# A nanobody against Arabidopsis FKBP53

The target is the peptidyl-prolyl cis-trans isomerase FKBP53 of Arabidopsis thaliana.

Target sequence: SQVRTYPNGLIVEELSMGKPNGKRADPGKTVSVRYIGKLQKNGKIFDSNIGKSPFKFRLGIGSVIKGWDVGVNGMRVGDKRKLTIPPSMGYGVKGAGGQIPPNSWLTFDVELINVQLEHHHHHH

Starting nanobody, numbered sequentially rather than by an antibody scheme: QVQLQESGGGLVQAGGSLRLSCAASGSISSDDVAGWYRQAPGKQREFVAISYEGSTLYAGSVKGRFTISRDNAKNTVYLQMNSLEPEDTAVYYCNVYDWTDDYWGQGTQVTVSA

Predicted starting complex, target first:
Amino acid sequence: SQVRTYPNGLIVEELSMGKPNGKRADPGKTVSVRYIGKLQKNGKIFDSNIGKSPFKFRLGIGSVIKGWDVGVNGMRVGDKRKLTIPPSMGYGVKGAGGQIPPNSWLTFDVELINVQLEHHHHHH
Amino acid sequence: QVQLQESGGGLVQAGGSLRLSCAASGSISSDDVAGWYRQAPGKQREFVAISYEGSTLYAGSVKGRFTISRDNAKNTVYLQMNSLEPEDTAVYYCNVYDWTDDYWGQGTQVTVSA
């Protein structure tokens, strides 16, 4: 599998490939994912949408943590990646909720479920 | 193709315990996500618990009372339910997600009487 390592500690590992010609997750597009998030320190799961509706977000606009905006970019539908996310690209010194302590490194297993084609509500 | 069959449901008084089992027709690995979900009459199916790569996550309403476990050698997923309350009454479904397909059981009824 291919592994990309960034200077700030972000690691993007490609775990499996979907269809070769699947729709590509590009900045500005709405994407749907399934995921499981763990604290890197102890492997404890803090969140998942498995068994629920896929999570939709607009890629590359800061609507999700930075590690996702970088790590999901370039996935094709059916791809699965493991993201190792430093605190600076996650929830930083504050953490999040009761389950993500300050300065936590995170891992996510992420599968790209769909990329939304051109929206039909407002087109010429 | 994996088939799942739940068992262990039934009628129990509040405060009691039940252990649900989910037998899979094929192999379950630690890379598969195993879980339990439940649906009460007139409500949407809701998350109960998952097990993945040696770790677990529980819905807040069952944390501390329910325990998911798995025996991959037996291709079986379990849900130990303690301190049952009438609000736990539902059909309980086993789920296995292998990152390609969801597999669901047919469900087993759990009824908790006051």

All structures and effects on binding described here are computed estimates, and none has been measured.

## I50→L

I50→L is predicted to tighten the binder's hold relative to the starting design. In CDR2, binder I50 only grazes target S48, whereas leucine also brushes target I45. Moving the branch outward may improve the fit, though such light contacts explain little. This candidate becomes the template, the design on which further changes are made.

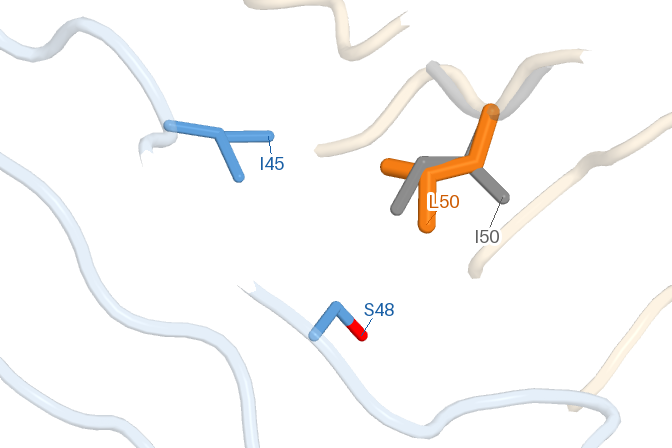
I50→L near target I45 and S48, with the old side chain gray, the new one orange and target residues blue. In every panel, a dashed line is a polar contact in that particular model; the text counts only contacts that most of the models share.

## L50→F + D102→E

Predicted affinity after L50→F + D102→E stands far below the template's. Phenylalanine presses against target I36, I45 and S48, while in CDR3 the longer glutamate gives up a salt bridge to target R34 and merely skims G51. Crowding by the ring is plausible, but the two effects cannot be separated.

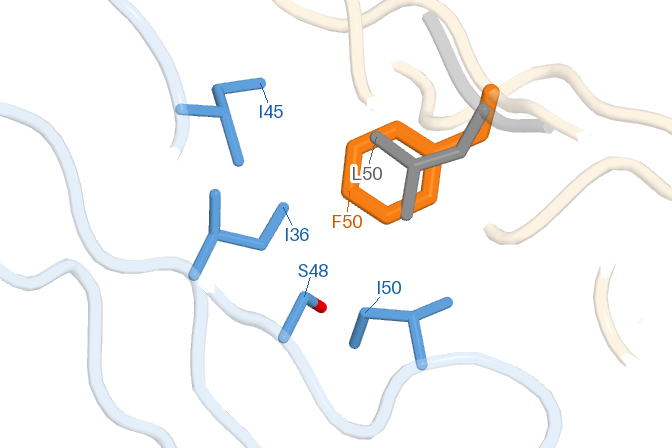
L50→F among target I36, I45, S48 and I50.

## L57→R

The L57→R substitution reduces modelled affinity. This CDR2 leucine rests on target I45 and D47. Arginine lies against I45 and F46 without forming a salt bridge to D47, and framework F47 loses its contact with target K52. The new charge apparently earns nothing in return.

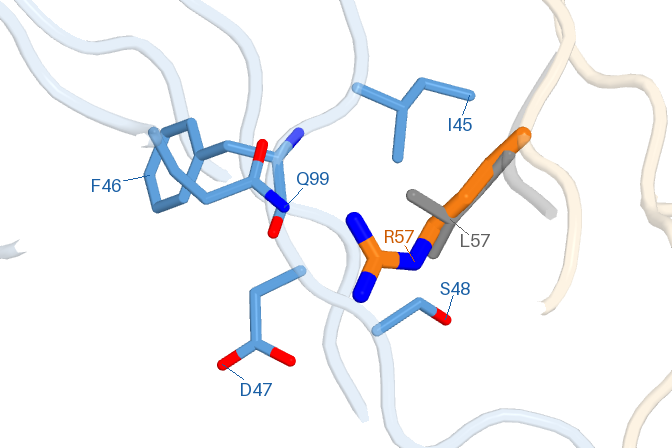
L57→R beside target I45, F46 and D47.

## Y97→F

Computed binding by the Y97→F variant trails that of the template. The CDR3 ring still meets target R34 and I50, but the hydrogen bond to target E111 disappears with the hydroxyl, which probably accounts for the loss.

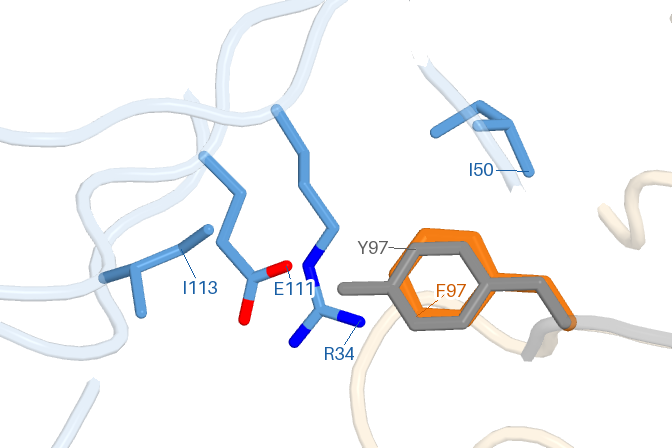
Y97→F with target R34, I50 and E111.

## Y52→K

With Y52→K installed, the nanobody is expected to be a far inferior binder. In CDR2, Y52 lies against target I36, K38 and D109 and hydrogen-bonds to D109. Lysine keeps the I36 contact and forms a salt bridge with D109, but brings positive charge close to K38. The ion pair seems a poor exchange for the ring.

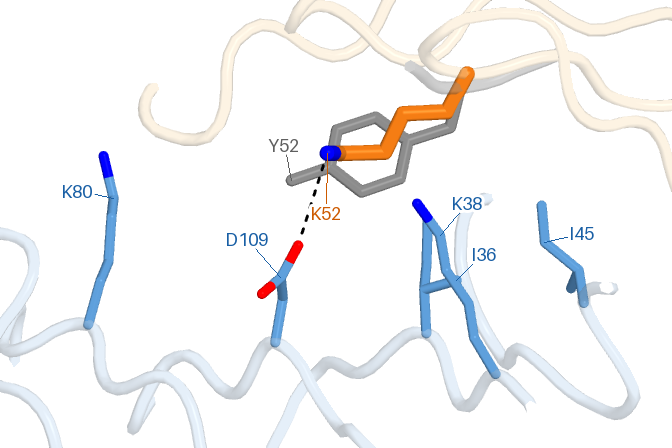
Y52→K facing target I36, K38 and D109.

## W99→Y

W99→Y leaves the predicted hold much looser. The CDR3 tryptophan spans target I36, I50, K80, D109 and E111. With tyrosine the complex cannot be modelled reliably, perhaps because a single ring covers too little of this broad patch.

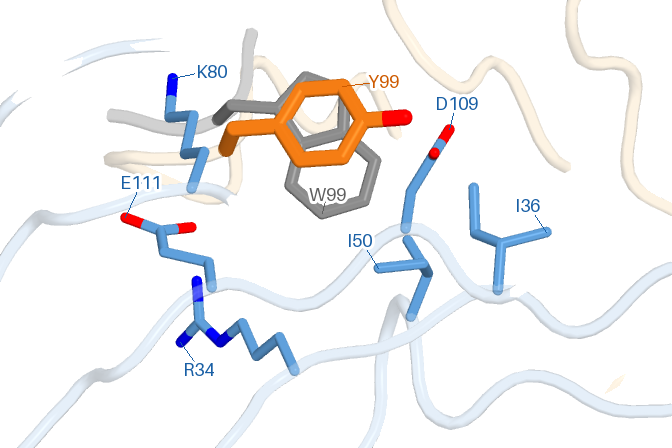
W99→Y with target I36, I50, K80, D109 and E111.

## L50→N

Computed affinity after L50→N falls far below the template's, and no dependable binding mode emerges. Leucine's faint contacts with target I45 and S48 hardly explain so large a loss; a polar amide may be ill suited to these partly nonpolar surroundings.

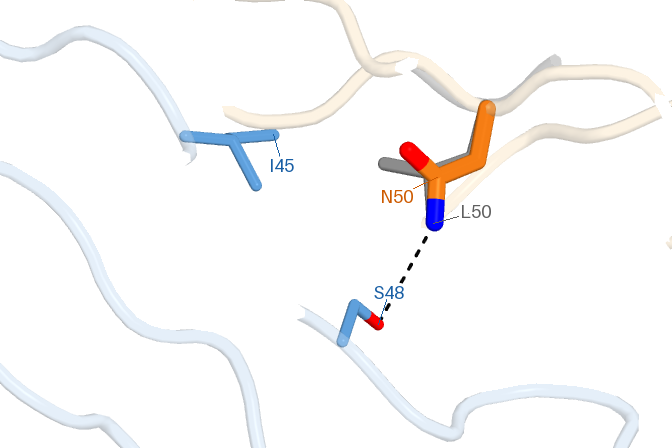
L50→N near target I45 and S48.

## Y52→L

The Y52→L substitution sharply reduces predicted affinity, leaving the binder's placement uncertain. Leucine offers neither a hydroxyl for target D109 nor a flat face for I36 and K38, suggesting that hydrophobicity alone is insufficient here.

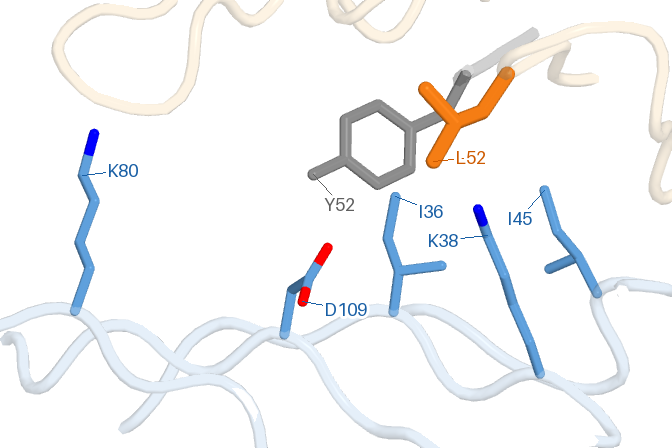
Y52→L beside target I36, K38 and D109.

## W99→R

Modelled binding by the W99→R variant lags far behind the template's. Arginine could in principle pair with target D109 or E111, yet no convincing complex results. The indole's coverage of target I36 and I50 is probably missed, and nearby K80 may repel a cation.

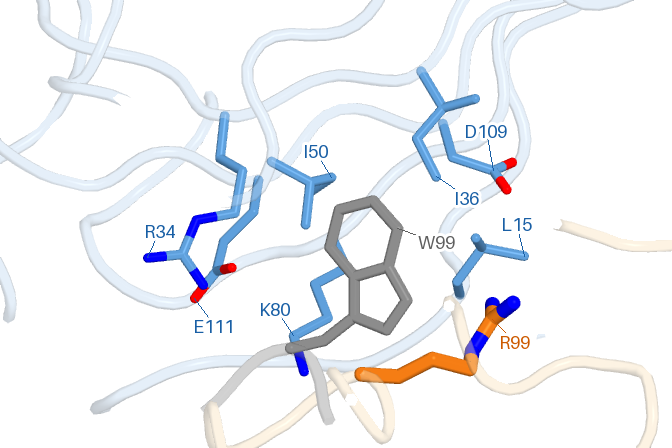
W99→R among target I36, I50, K80, D109 and E111.

## E53→Q + D102→G

With E53→Q + D102→G installed, the nanobody is predicted to be a superior binder. In CDR2, E53 forms a salt bridge with target K38 but sits near the like charge of D109. Glutamine hydrogen-bonds to K38 without that repulsion. Glycine at binder position 102 surrenders the salt bridge to target R34 and makes no lasting contact.

Relief of repulsion may outweigh the lost ion pairs, although neither change is tested alone. Both enter the template.

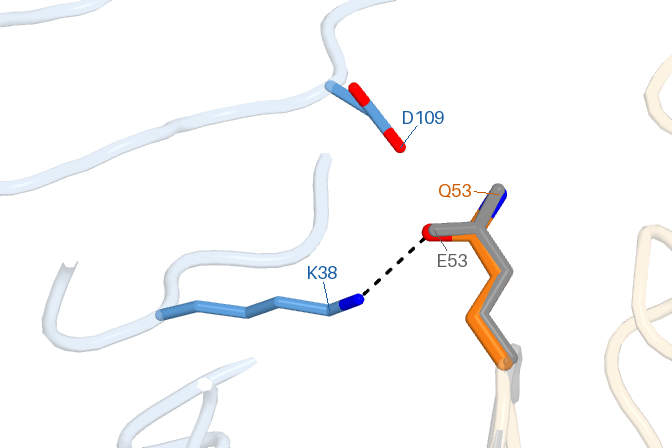
E53→Q beside target K38 and D109.

## Y52→W

Y52→W greatly loosens the computed hold compared with the new template. Tryptophan retains tyrosine's packing partners and adds target I45, but the hydrogen bond to D109 is lost, and V33 in CDR1 parts from target I36. Although binder S55 gains a bond to the I45 backbone, the larger ring appears to disturb the fit.

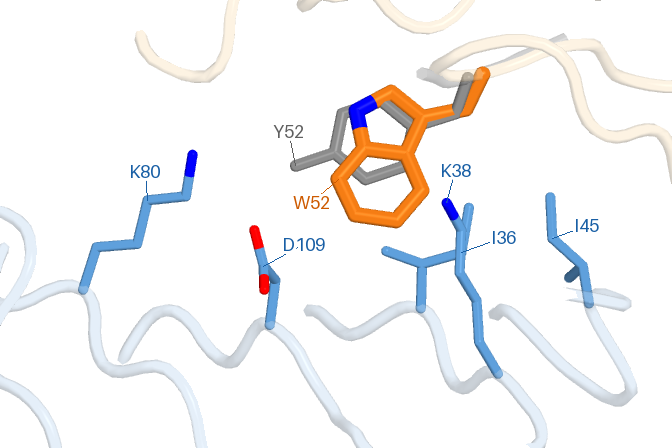
Y52→W with target I36, K38, I45 and D109.

## Y52→Q

Predicted affinity after Y52→Q stands below the template's. Glutamine touches target I36 and hydrogen-bonds to K38 instead of D109, while binder V33 loses target I36. Binder L50 and S55 engage target I45 more fully, which may soften the loss of the ring.

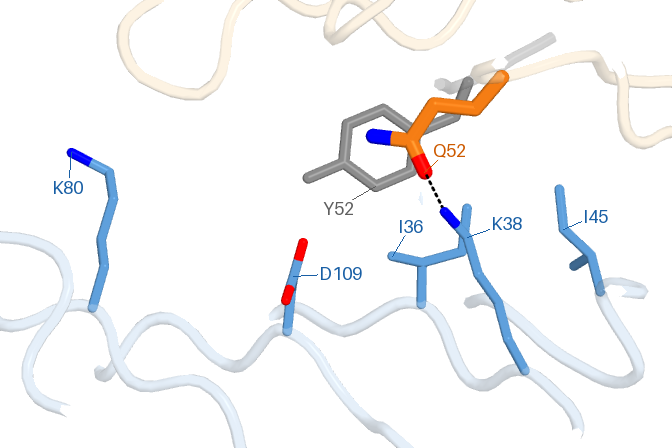
Y52→Q facing target I36, K38 and D109.

## S55→G

The S55→G substitution greatly reduces computed affinity. This CDR2 serine hydrogen-bonds to the backbone of target G43 and nestles against I45. Glycine removes the side chain and may make the loop too flexible; the binder has no well-defined position on the target.

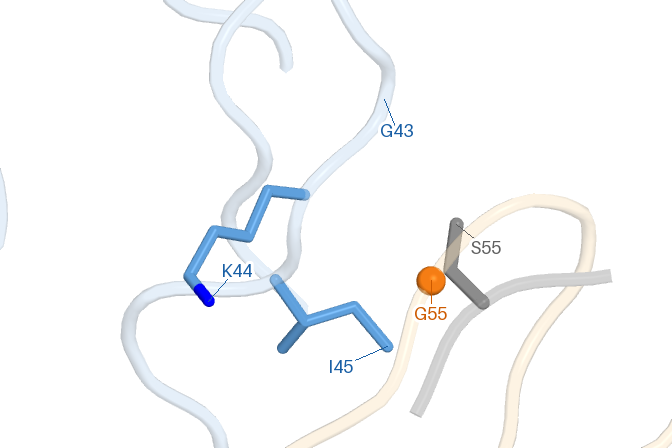
S55→G beside target G43, K44 and I45.

## T56→V + Y97→L

Predicted binding by the T56→V + Y97→L variant falls far short of the template's, with no trustworthy geometry. T56 in CDR2 only brushes target I45, whereas Y97 contacts target R34 and I50 and bonds to E111. Losing the tyrosine is the likelier cause, but this candidate does not isolate it.

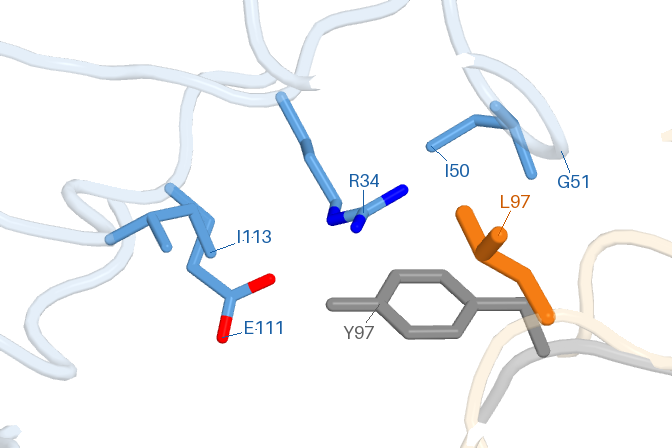
Y97→L laid onto the template's pose, with target R34, I50 and E111.

## S55→I

With S55→I installed, the nanobody is expected to bind far more weakly, and its orientation is unresolved. Isoleucine lacks a hydroxyl for the backbone of target G43 and may be too bulky for the space beside I45.

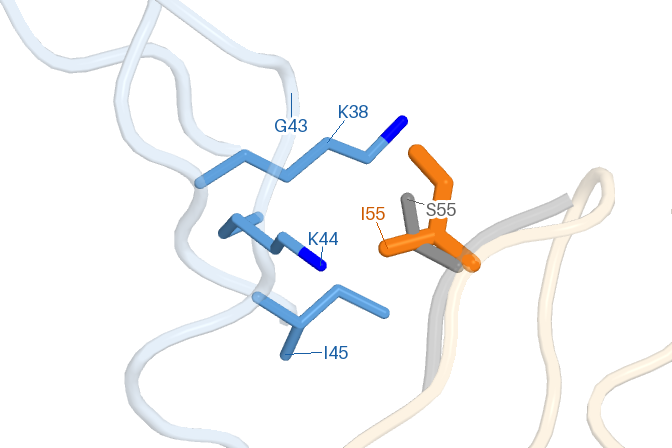
S55→I near target G43, K44 and I45.

## L57→I

L57→I leaves the modelled hold much looser. In the current template, leucine contacts target I45, F46 and D47; isoleucine no longer reaches D47. Elsewhere, binder S55 gains a bond to the I45 backbone and framework K63 escapes the like charge of target K44. The contacts thus explain the size of the loss poorly, though branching near the backbone may matter.

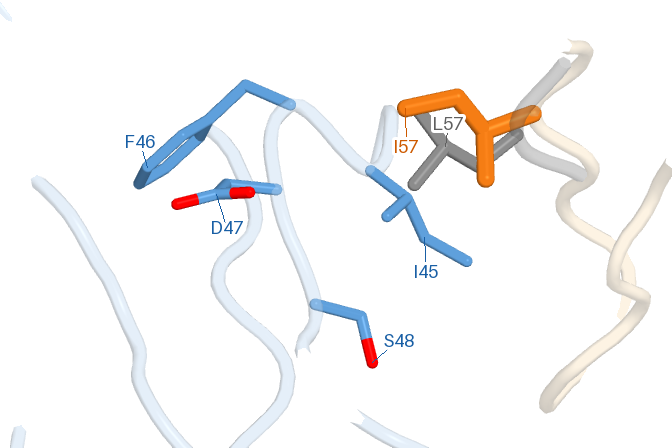
L57→I beside target I45, F46 and D47.

## T56→D + W99→F

Computed affinity after T56→D + W99→F lies far below the template's. Aspartate loses threonine's light touch on target I45. Phenylalanine keeps target I36, K80 and D109 but misses I50 and E111. New hydrogen bonds, from its backbone to K80 and from binder S55 to the I45 backbone, do not compensate. The smaller ring is a plausible cause, though D56 may contribute.

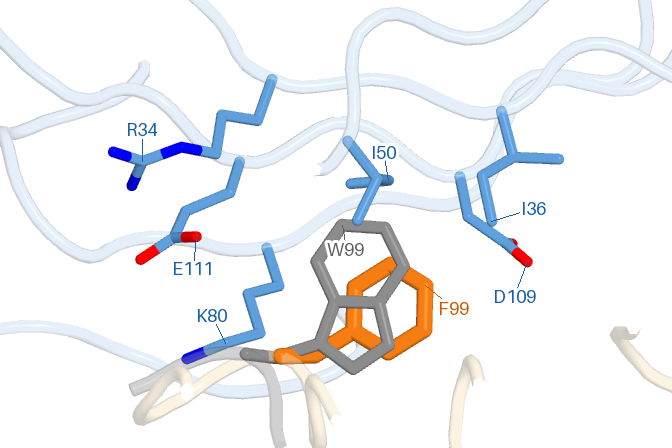
W99→F among target I36, I50, K80, D109 and E111.

## S55→T

The S55→T substitution strongly reduces predicted affinity. Threonine still leans on target I45 but, despite its hydroxyl, makes no bond to the G43 backbone. The added methyl group presumably prevents the geometry that serine adopts.

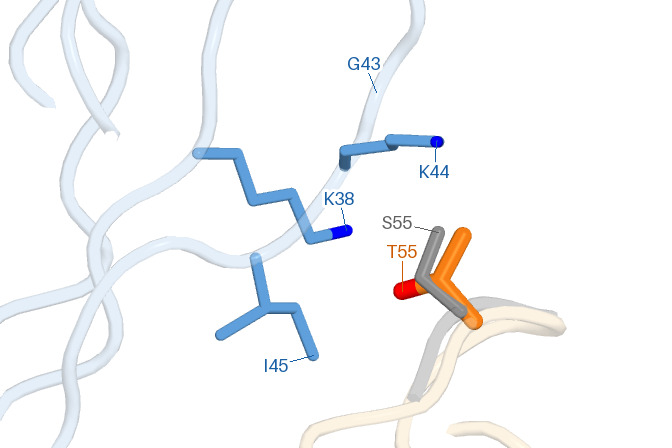
S55→T with target G43, K44 and I45.

## T100→G

Modelled binding by the T100→G variant surpasses the template's, and the change is kept. This CDR3 threonine has no persistent target contact, and glycine only grazes target E111, so contacts do not explain the gain. A freer backbone might help the adjacent W99 settle.

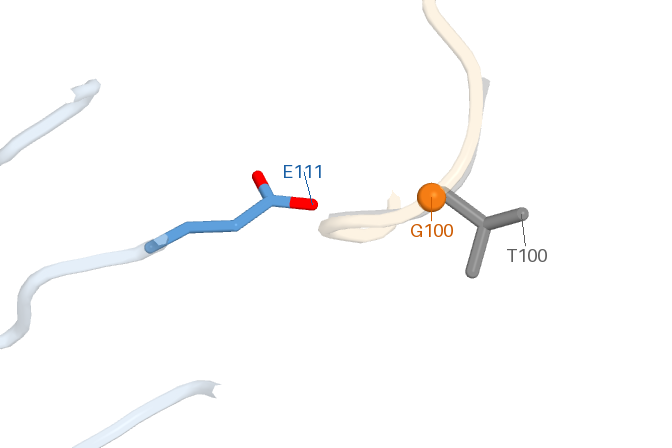
T100→G near target E111.

## The resulting design

The best design carries I50→L + E53→Q + T100→G + D102→G. It is predicted to bind far better than the starting nanobody, through a confidently modelled interface.

Final sequence: QVQLQESGGGLVQAGGSLRLSCAASGSISSDDVAGWYRQAPGKQREFVALSYQGSTLYAGSVKGRFTISRDNAKNTVYLQMNSLEPEDTAVYYCNVYDWGDGYWGQGTQVTVSA

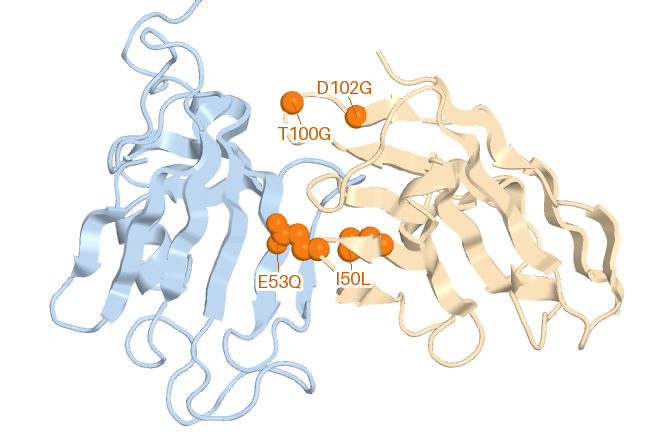
The final complex, with the target pale blue, the binder pale orange and the side chains that differ from the start as orange spheres.

## What FKBP53 asks of a binder

The predictions favor aromatic side chains over the target's exposed isoleucines, with hydroxyls directed at the neighboring carboxylates. Binder W99 supplies a broad face across target I36 and I50, while Y52 and Y97 combine packing with hydrogen bonds to target D109 and E111, respectively. Along target G43 to D47, the preference is for a small serine at binder position 55 and leucine at 57. Binder V33 and framework Y37, F47 and W104 also meet the target, but their importance is untested.

The predicted gains come from around this core: leucine at binder position 50, glycine at 100, and a neutral amide at 53 together with glycine at 102. The predictions argue against replacing W99 or either key tyrosine, adding positive charge at 52, 57 or 99, or placing a polar amide at 50. Even conservative changes that introduce β-branching at 55 or 57 are strongly disfavored.